Side-chain changes in a minibinder designed against a bacterial DUF4186 protein

The target was a bacterial DUF4186 domain-containing protein, represented by a sequence that may cover only one domain: MRNLDDIFKALSKSAFRSKFHLKGKDLDYLRSKSLPVILVHAQDFIAERLAPAVLENDGKQTPFRGHPVFVAQHATACCCRGCLQKWHYIAKGRALTPAEEAYIVAVLERWLLEETKKLP

The starting design was a helical minibinder of 63 residues: SEYLDEIERMIRERYGSGEVFLKLMEMVEELLEEGFTPEEILRMFEMNLDDFEEMARDEIAAQ

Co-folded model of the target and the binder:
């Protein structure tokens, strides 16, 4: 796990990660549900899709669109266990701890907050 | 590598050699810089090509 200021500084240097923005239906959904509700969804998605030591489909990636959390996961490199290991120093090959799940949700929250501040 | 050639072939087959093709090949280079292997990039494109196309078209529109 990393200091949040450090990981966001590293992400800002990535051309690929910097391409992700909330817009269209994903932005509309966040606005209609509110950030607190979206963060409850994030907790559920992380627990179901990333936390298990062995995933049903190891090659299955987080969708790029369809929920604001999915966009945030790609923007912050929280989209798969390989990215969690490379960017967030969270070892793959084992279940996430509760502290690691909370850390990932905090990363997503910060990105979602910063993204919504840029919008009218 | 064989994977990079296959990525280019897959993209060219769908989009030709226009602006979308060029933007997608730029994205492949960005993913290589992030440390993804050519095989990983091929799998990403196989699974998510429509999303990558949308990202490319958004960048073209923002020029």
């Amino acid at each position: 796990m990393r200091n949040l200021d450090d990981i966001f500084k590293a992400l800002s240097k990535s051309a690929f990660r910097s391409k992700f923005h909330l817009k269209g239906k994903d932005l509309d959904y966040l606005r209609s549900k509110s950030l607190p509700v979206i963060l409850v969804h994030a907790q559920d998605f992380i627990a179901e899709r990333l936390a298990p030591a062995v995933l049903e489909n190891d090659g299955k990636q987080t969708p790029f669109r369809g929920h604001p959390v999915f966009v945030a996961q790609h923007a912050t490199a929280c989209c798969c266990r390989g990215c969690l290991q490379k960017w967030h120093y969270i070892a793959k090959g084992r279940a996430l701890t509760p502290a690691e799940e909370a850390y990932i949700v905090a990363v997503l929250e910060r990105w979602l907050l910063e993204e919504t501040k840029k919008l009218p | 590598s064989e994977y990079l050639d296959e990525i280019e072939r897959m993209i060219r087959e769908r989009y030709g050699s226009g602006e979308v093709f060029l933007k997608l090949m730029e994205m492949v280079e960005e993913l290589l810089e992030e440390g993804f292997t050519p095989e990983e990039i091929l799998r990403m494109f196989e699974m998510n090509l429509d999303d990558f196309e949308e990202m490319a078209r958004d960048e073209i529109a923002a020029q």

The site on the target combined helical residues (Ala15, Phe16, Arg17, Lys19, Cys83, Lys86 and Trp87) with loop residues (Ser14, Phe20, Lys23 and the stretch from Lys60 to Arg65, including Phe64). It thus presented aromatic rings among positively charged side chains, which the binder faced with its second and third helices and the loop between them. All structures and outcomes described here were computed, and none was confirmed by experiment. Each variant was made from, and compared with, the best design at that point, called the parent.

In simulations of the complex, the E30F/F36I variant was predicted to bind far less favorably than the parent. In the binder's second helix, Glu30 had rested against target Ala15 and formed a salt bridge with Lys19, while Phe36 in the binder's loop had touched target Cys83. The variant could not be placed reliably on the target. Losing the charge pair or the loop's aromatic ring could each have been responsible.

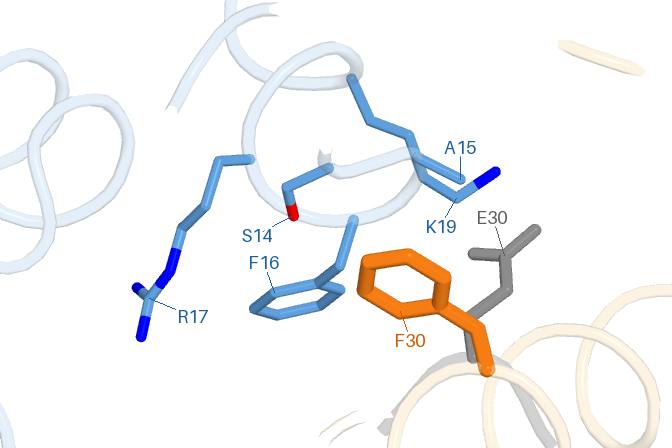
E30F near target Ala15, Phe16 and Lys19, with the variant laid onto the parent's pose, the old side chain gray, the new one orange and target residues blue. In every panel, a dashed line is a polar contact in that particular model; only those that persist from model to model count as bonds in the text.

For the M44F variant, the modelled interface bound about as well as before, and the parent was retained. Met44, in the binder's third helix, had only grazed target Gln61, and phenylalanine likewise just reached Lys60. Binder Asp51 gained a salt bridge with target Arg65, while binder Phe52 and Met55 lost their packing against target Phe16 and Phe64, respectively. These shifts may have offset one another.

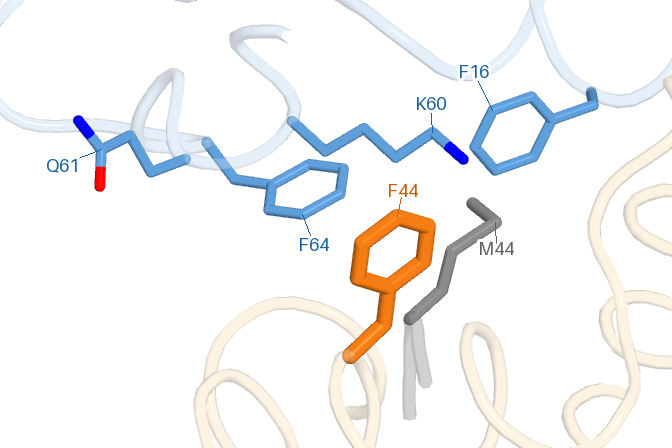
M44F with target Phe16, Lys60, Gln61 and Phe64.

Benchmarked against the parent, the M55S variant ranked far lower for predicted binding. Met55, in the binder's third helix, had lain against target Lys19, Phe20 and Phe64, and with serine no dependable binding arrangement emerged. A short polar side chain probably could not fill the space that the flexible, nonpolar methionine had occupied beside those rings.

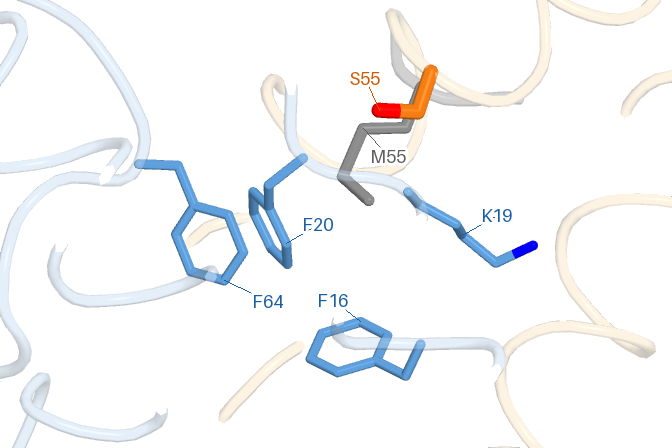
M55S superimposed on the parent's pose, with target Phe16, Lys19, Phe20 and Phe64.

The E34L/F36L change seemed to hurt predicted binding badly, leaving the binder's position uncertain. Glu34, in the binder's second helix, had made a hydrogen bond to target Ser14, a salt bridge with Arg17 and a backbone hydrogen bond with Lys86, and had leaned on Trp87. Leucine cannot supply side-chain hydrogen bonds or charge, which is a plausible cause, although the binder also lost its Phe36 ring beside target Cys83.

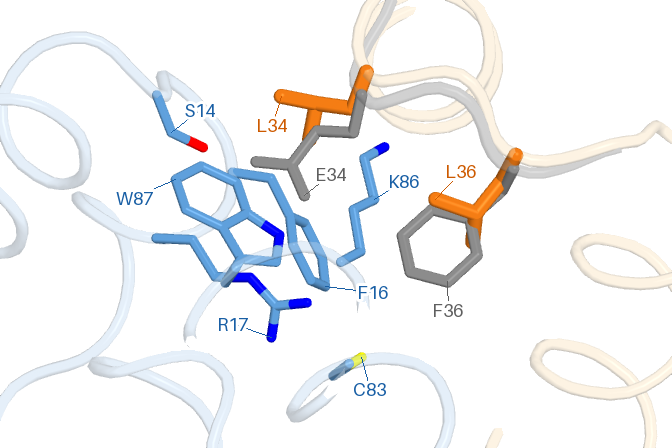
E34L and F36L laid onto the parent's pose, with target Ser14, Arg17, Cys83, Lys86 and Trp87.

In the simulated complex, the M27F variant was predicted to bind more favorably than the parent and replaced it. Both side chains, projecting from the binder's second helix, packed against target Lys19. The gains appeared elsewhere: binder Phe36 and Met44 now reached target Phe16, and binder Glu40 formed a salt bridge with target Lys60. The larger, more rigid ring may have helped seat the helices on the site.

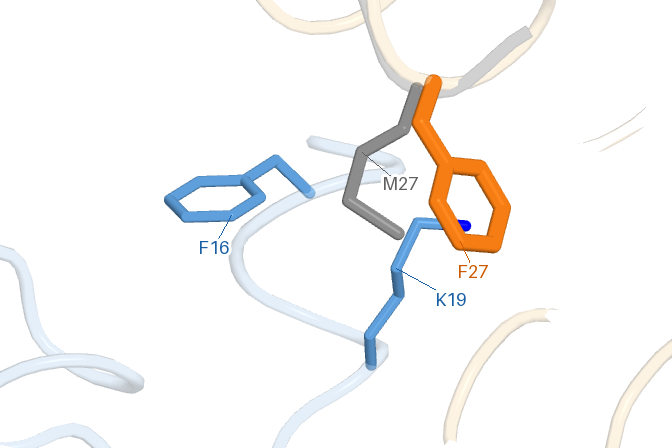
M27F beside target Phe16 and Lys19.

For the M44V variant, the interface was predicted to bind much worse. Binder Met44 had packed against target Phe16, whereas valine only brushed Phe64, and binder Phe36 also lost touch with target Phe16. Valine was probably too short to reach that ring, and its branching next to the backbone is also less suited to a helix.

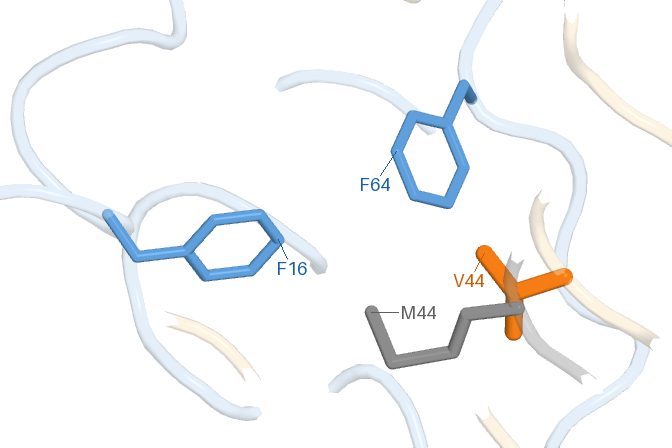
M44V with target Phe16 and Phe64.

Compared with the parent, the E19P variant ranked far lower for computed binding. Position 19, early in the binder's second helix, made no persistent target contact with either residue, so direct contacts did not explain the result. Binder Glu34 and Glu59 gained some packing, but the contacts that had arrived with M27F disappeared. Proline restricts the backbone and may have shifted the helix.

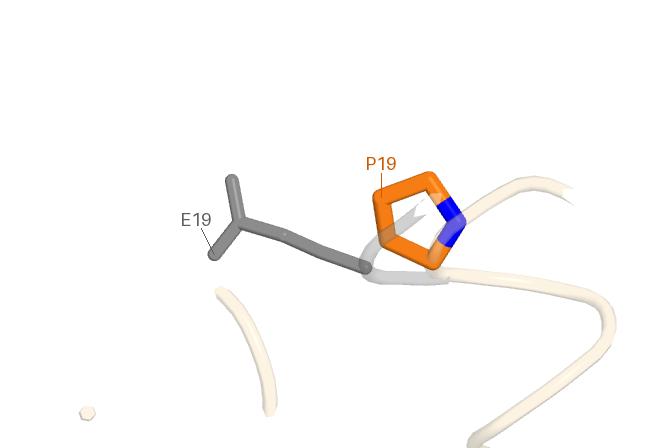
E19P on the binder, with no target residue close enough to be drawn.

The N48L change appeared to weaken predicted binding severely. Asn48, in the binder's third helix, had sat against target Phe64, and the leucine variant yielded no trustworthy model of the complex. Leucine might seem a natural neighbor for an aromatic ring, so packing alone offered no explanation. The shape or polarity of the asparagine amide may have mattered.

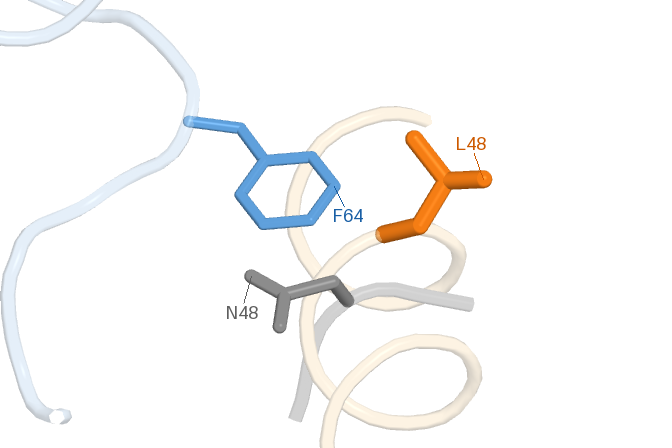
N48L overlaid on the parent's pose, beside target Phe64.

In simulations with the target, the D51A/D58E variant was predicted to bind more favorably than the parent, and both third-helix mutations were carried forward. Binder Ala51 kept the aspartate's contact with target Phe64 and added packing against Arg65, while binder Glu58 preserved the salt bridge with target Lys23. Binder Asn48 also gained a hydrogen bond to the backbone of target Phe64. Alanine favors helices and removes a charge beside the ring, possibly allowing a closer fit, but neither mutation was tested alone.

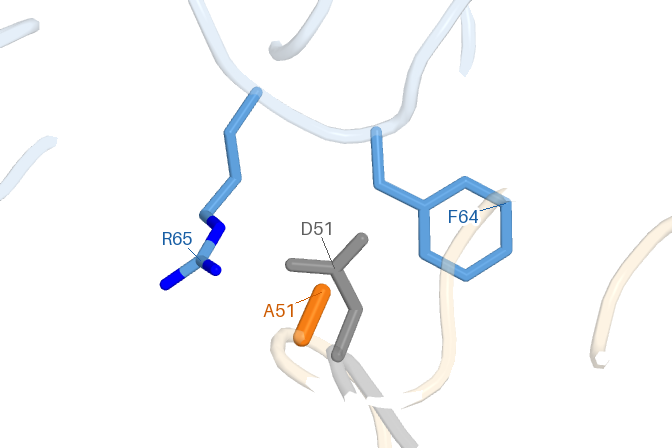
D51A with target Phe64 and Arg65.

For the E54S variant, the computed interface bound worse. Glu54, in the binder's third helix, had formed a salt bridge with target Arg65, and serine replaced it with a hydrogen bond. The short, neutral hydroxyl apparently did not make up for the attraction between opposite charges.

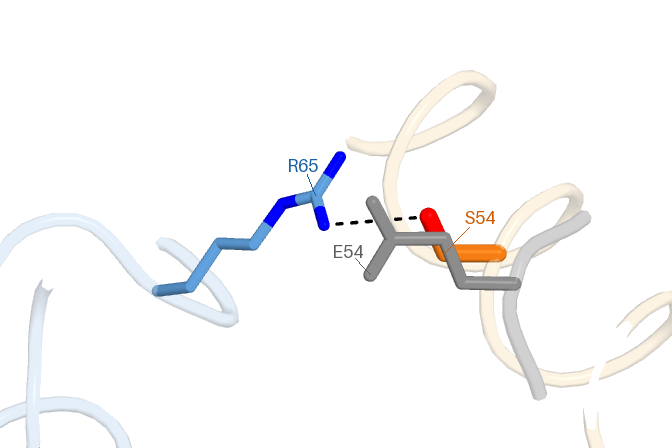
E54S beside target Arg65.

Set against the parent, the M44I/E58D variant ranked much lower for predicted binding. Binder Met44 had spanned target Phe16 and Phe64, but isoleucine reached only Phe64, and binder Phe36 again parted from target Phe16. Binder Asp58 kept the salt bridge with target Lys23, which binder Glu54 now also engaged. The resemblance to M44V suggested that the branched residue at position 44 was the likelier cause, though this variant did not isolate it.

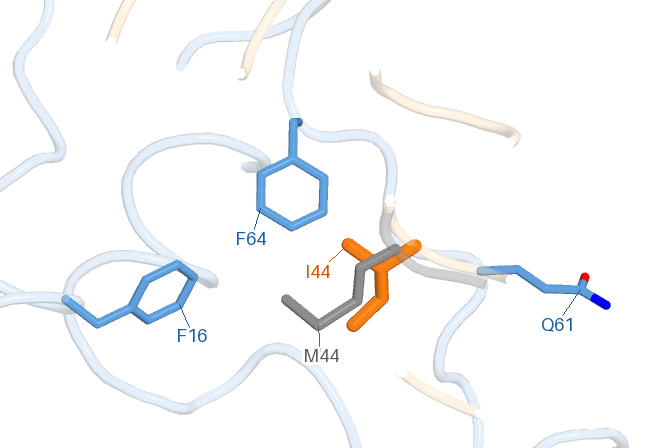
M44I with target Phe16, Gln61 and Phe64.

The L31I change seemed to help predicted binding, and this variant became the parent. Leucine and isoleucine, in the binder's second helix, both rested on target Phe16, while binder Met44 lost its packing against target Phe16 and Phe64. The contacts did not account for the gain, which may have reflected a subtle difference in fit.

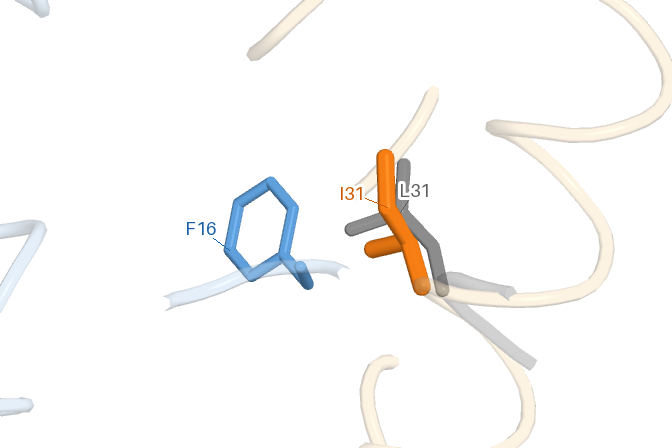
L31I beside target Phe16.

In the modelled complex, the N48E variant was expected to bind far less favorably than the parent. Binder Glu48 still touched target Phe64 but lacked the asparagine's hydrogen bond to its backbone. New packing of binder Glu34 on target Arg17, and of binder Phe52 on target Phe16, did not compensate. Neither glutamate nor leucine normally donates a side-chain hydrogen bond, so both results at this position were consistent with a need for the amide.

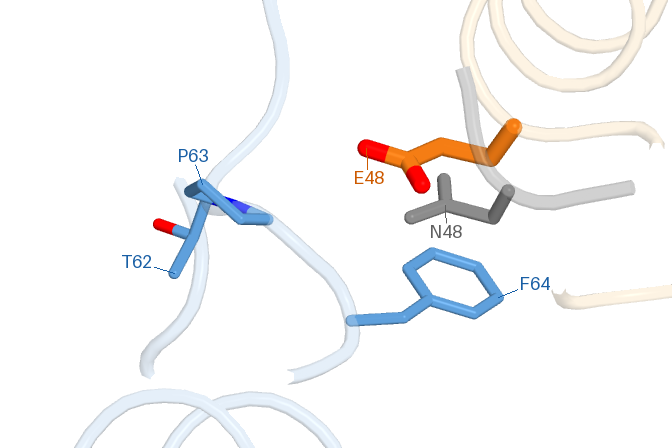
N48E with target Thr62, Pro63 and Phe64.

For the F52L/E58D variant, the interface was predicted to bind better, and both third-helix mutations were kept. Binder Leu52 packed against target Phe64 as phenylalanine had, and binder Asp58 held the salt bridge with target Lys23 without the glutamate's additional packing. Binder Met44 regained contact with target Phe16 and Phe64. The smaller leucine may have let the helix settle, although its effect could not be separated from that of E58D.

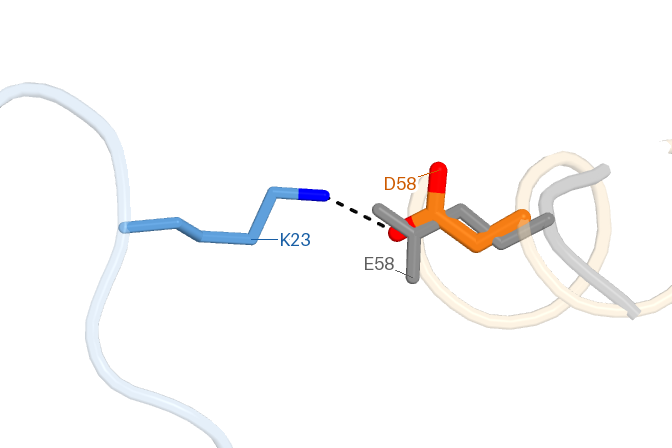
E58D beside target Lys23.

Benchmarked against the parent, the M55D variant ranked far lower for expected binding. Binder Asp55 formed salt bridges with target Lys23 and Arg65 but gave up the methionine's packing against Lys19, Phe20 and Phe64. Binder Met44 and Ala51 also lost contact with target Phe16 and Phe64, respectively. Together with M55S, this suggested that the position needed nonpolar bulk, for which new charge pairs were no substitute.

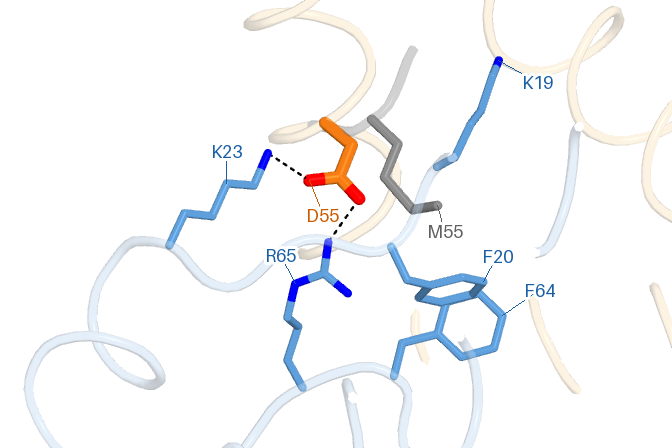
M55D with target Lys19, Phe20, Lys23, Phe64 and Arg65.

The E34Y/M47Q change seemed to hurt predicted binding greatly, and the variant found no well-defined place on the target. Binder Glu34 had engaged target Ser14, Phe16, Arg17 and Lys86, while Met47, in the binder's third helix, had covered target Gln61 and Pro63. Tyrosine removed a charge and added bulk, and glutamine made a nonpolar contact polar, so either could have contributed.

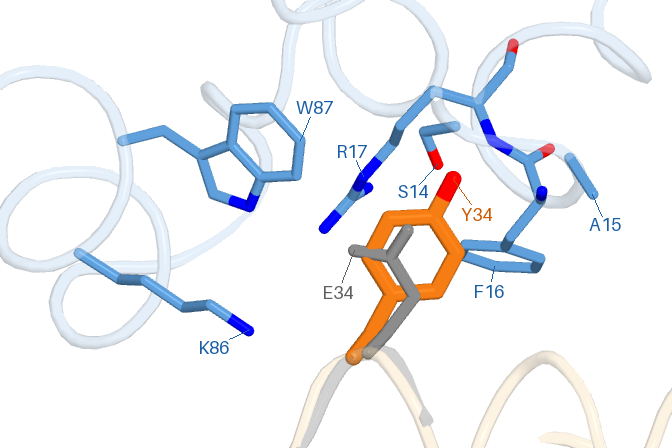
E34Y laid onto the parent's pose, with target Ser14, Phe16, Arg17, Lys86 and Trp87.

The best design overall was the F52L/E58D variant, which ranked far above the starting design for predicted binding. It differed from the start by M27F, L31I, D51A and F52L, position 58 having returned to aspartate. Its interface was modelled with confidence, and its sequence was: SEYLDEIERMIRERYGSGEVFLKLMEFVEEILEEGFTPEEILRMFEMNLDALEEMARDEIAAQ

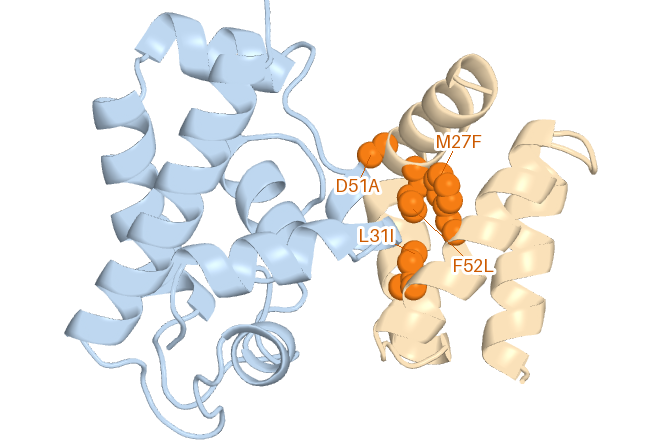
The whole final complex, with the target pale blue, the binder pale orange and the side chains that differ from the start as orange spheres.

The predictions favored a binder that covered target Phe16, Phe20 and Phe64 with well-fitted nonpolar side chains. On the binder, this meant isoleucine at position 31, long, flexible methionines at 44 and 55, and phenylalanine at 27 against target Lys19. Smaller residues at binder positions 51 and 52, alanine and leucine, suited the surface around target Phe64, although each arrived with another mutation. Within this nonpolar patch, binder Asn48 supplied a hydrogen bond to the target backbone.

Around that center, the favored design met the target's positive charges with acids, pairing binder Glu30 and Glu59 with target Lys19, Glu34 with Arg17, Glu40 with Lys60, Glu54 with Arg65 and Asp58 with Lys23. The predictions disfavored small polar or charged residues at binder position 55, valine and probably isoleucine at 44, leucine or glutamate at 48, serine at 54 and proline at 19. They also favored retaining binder Glu30, Glu34, Phe36 and Met47, though these were changed only in pairs and their individual importance remained uncertain.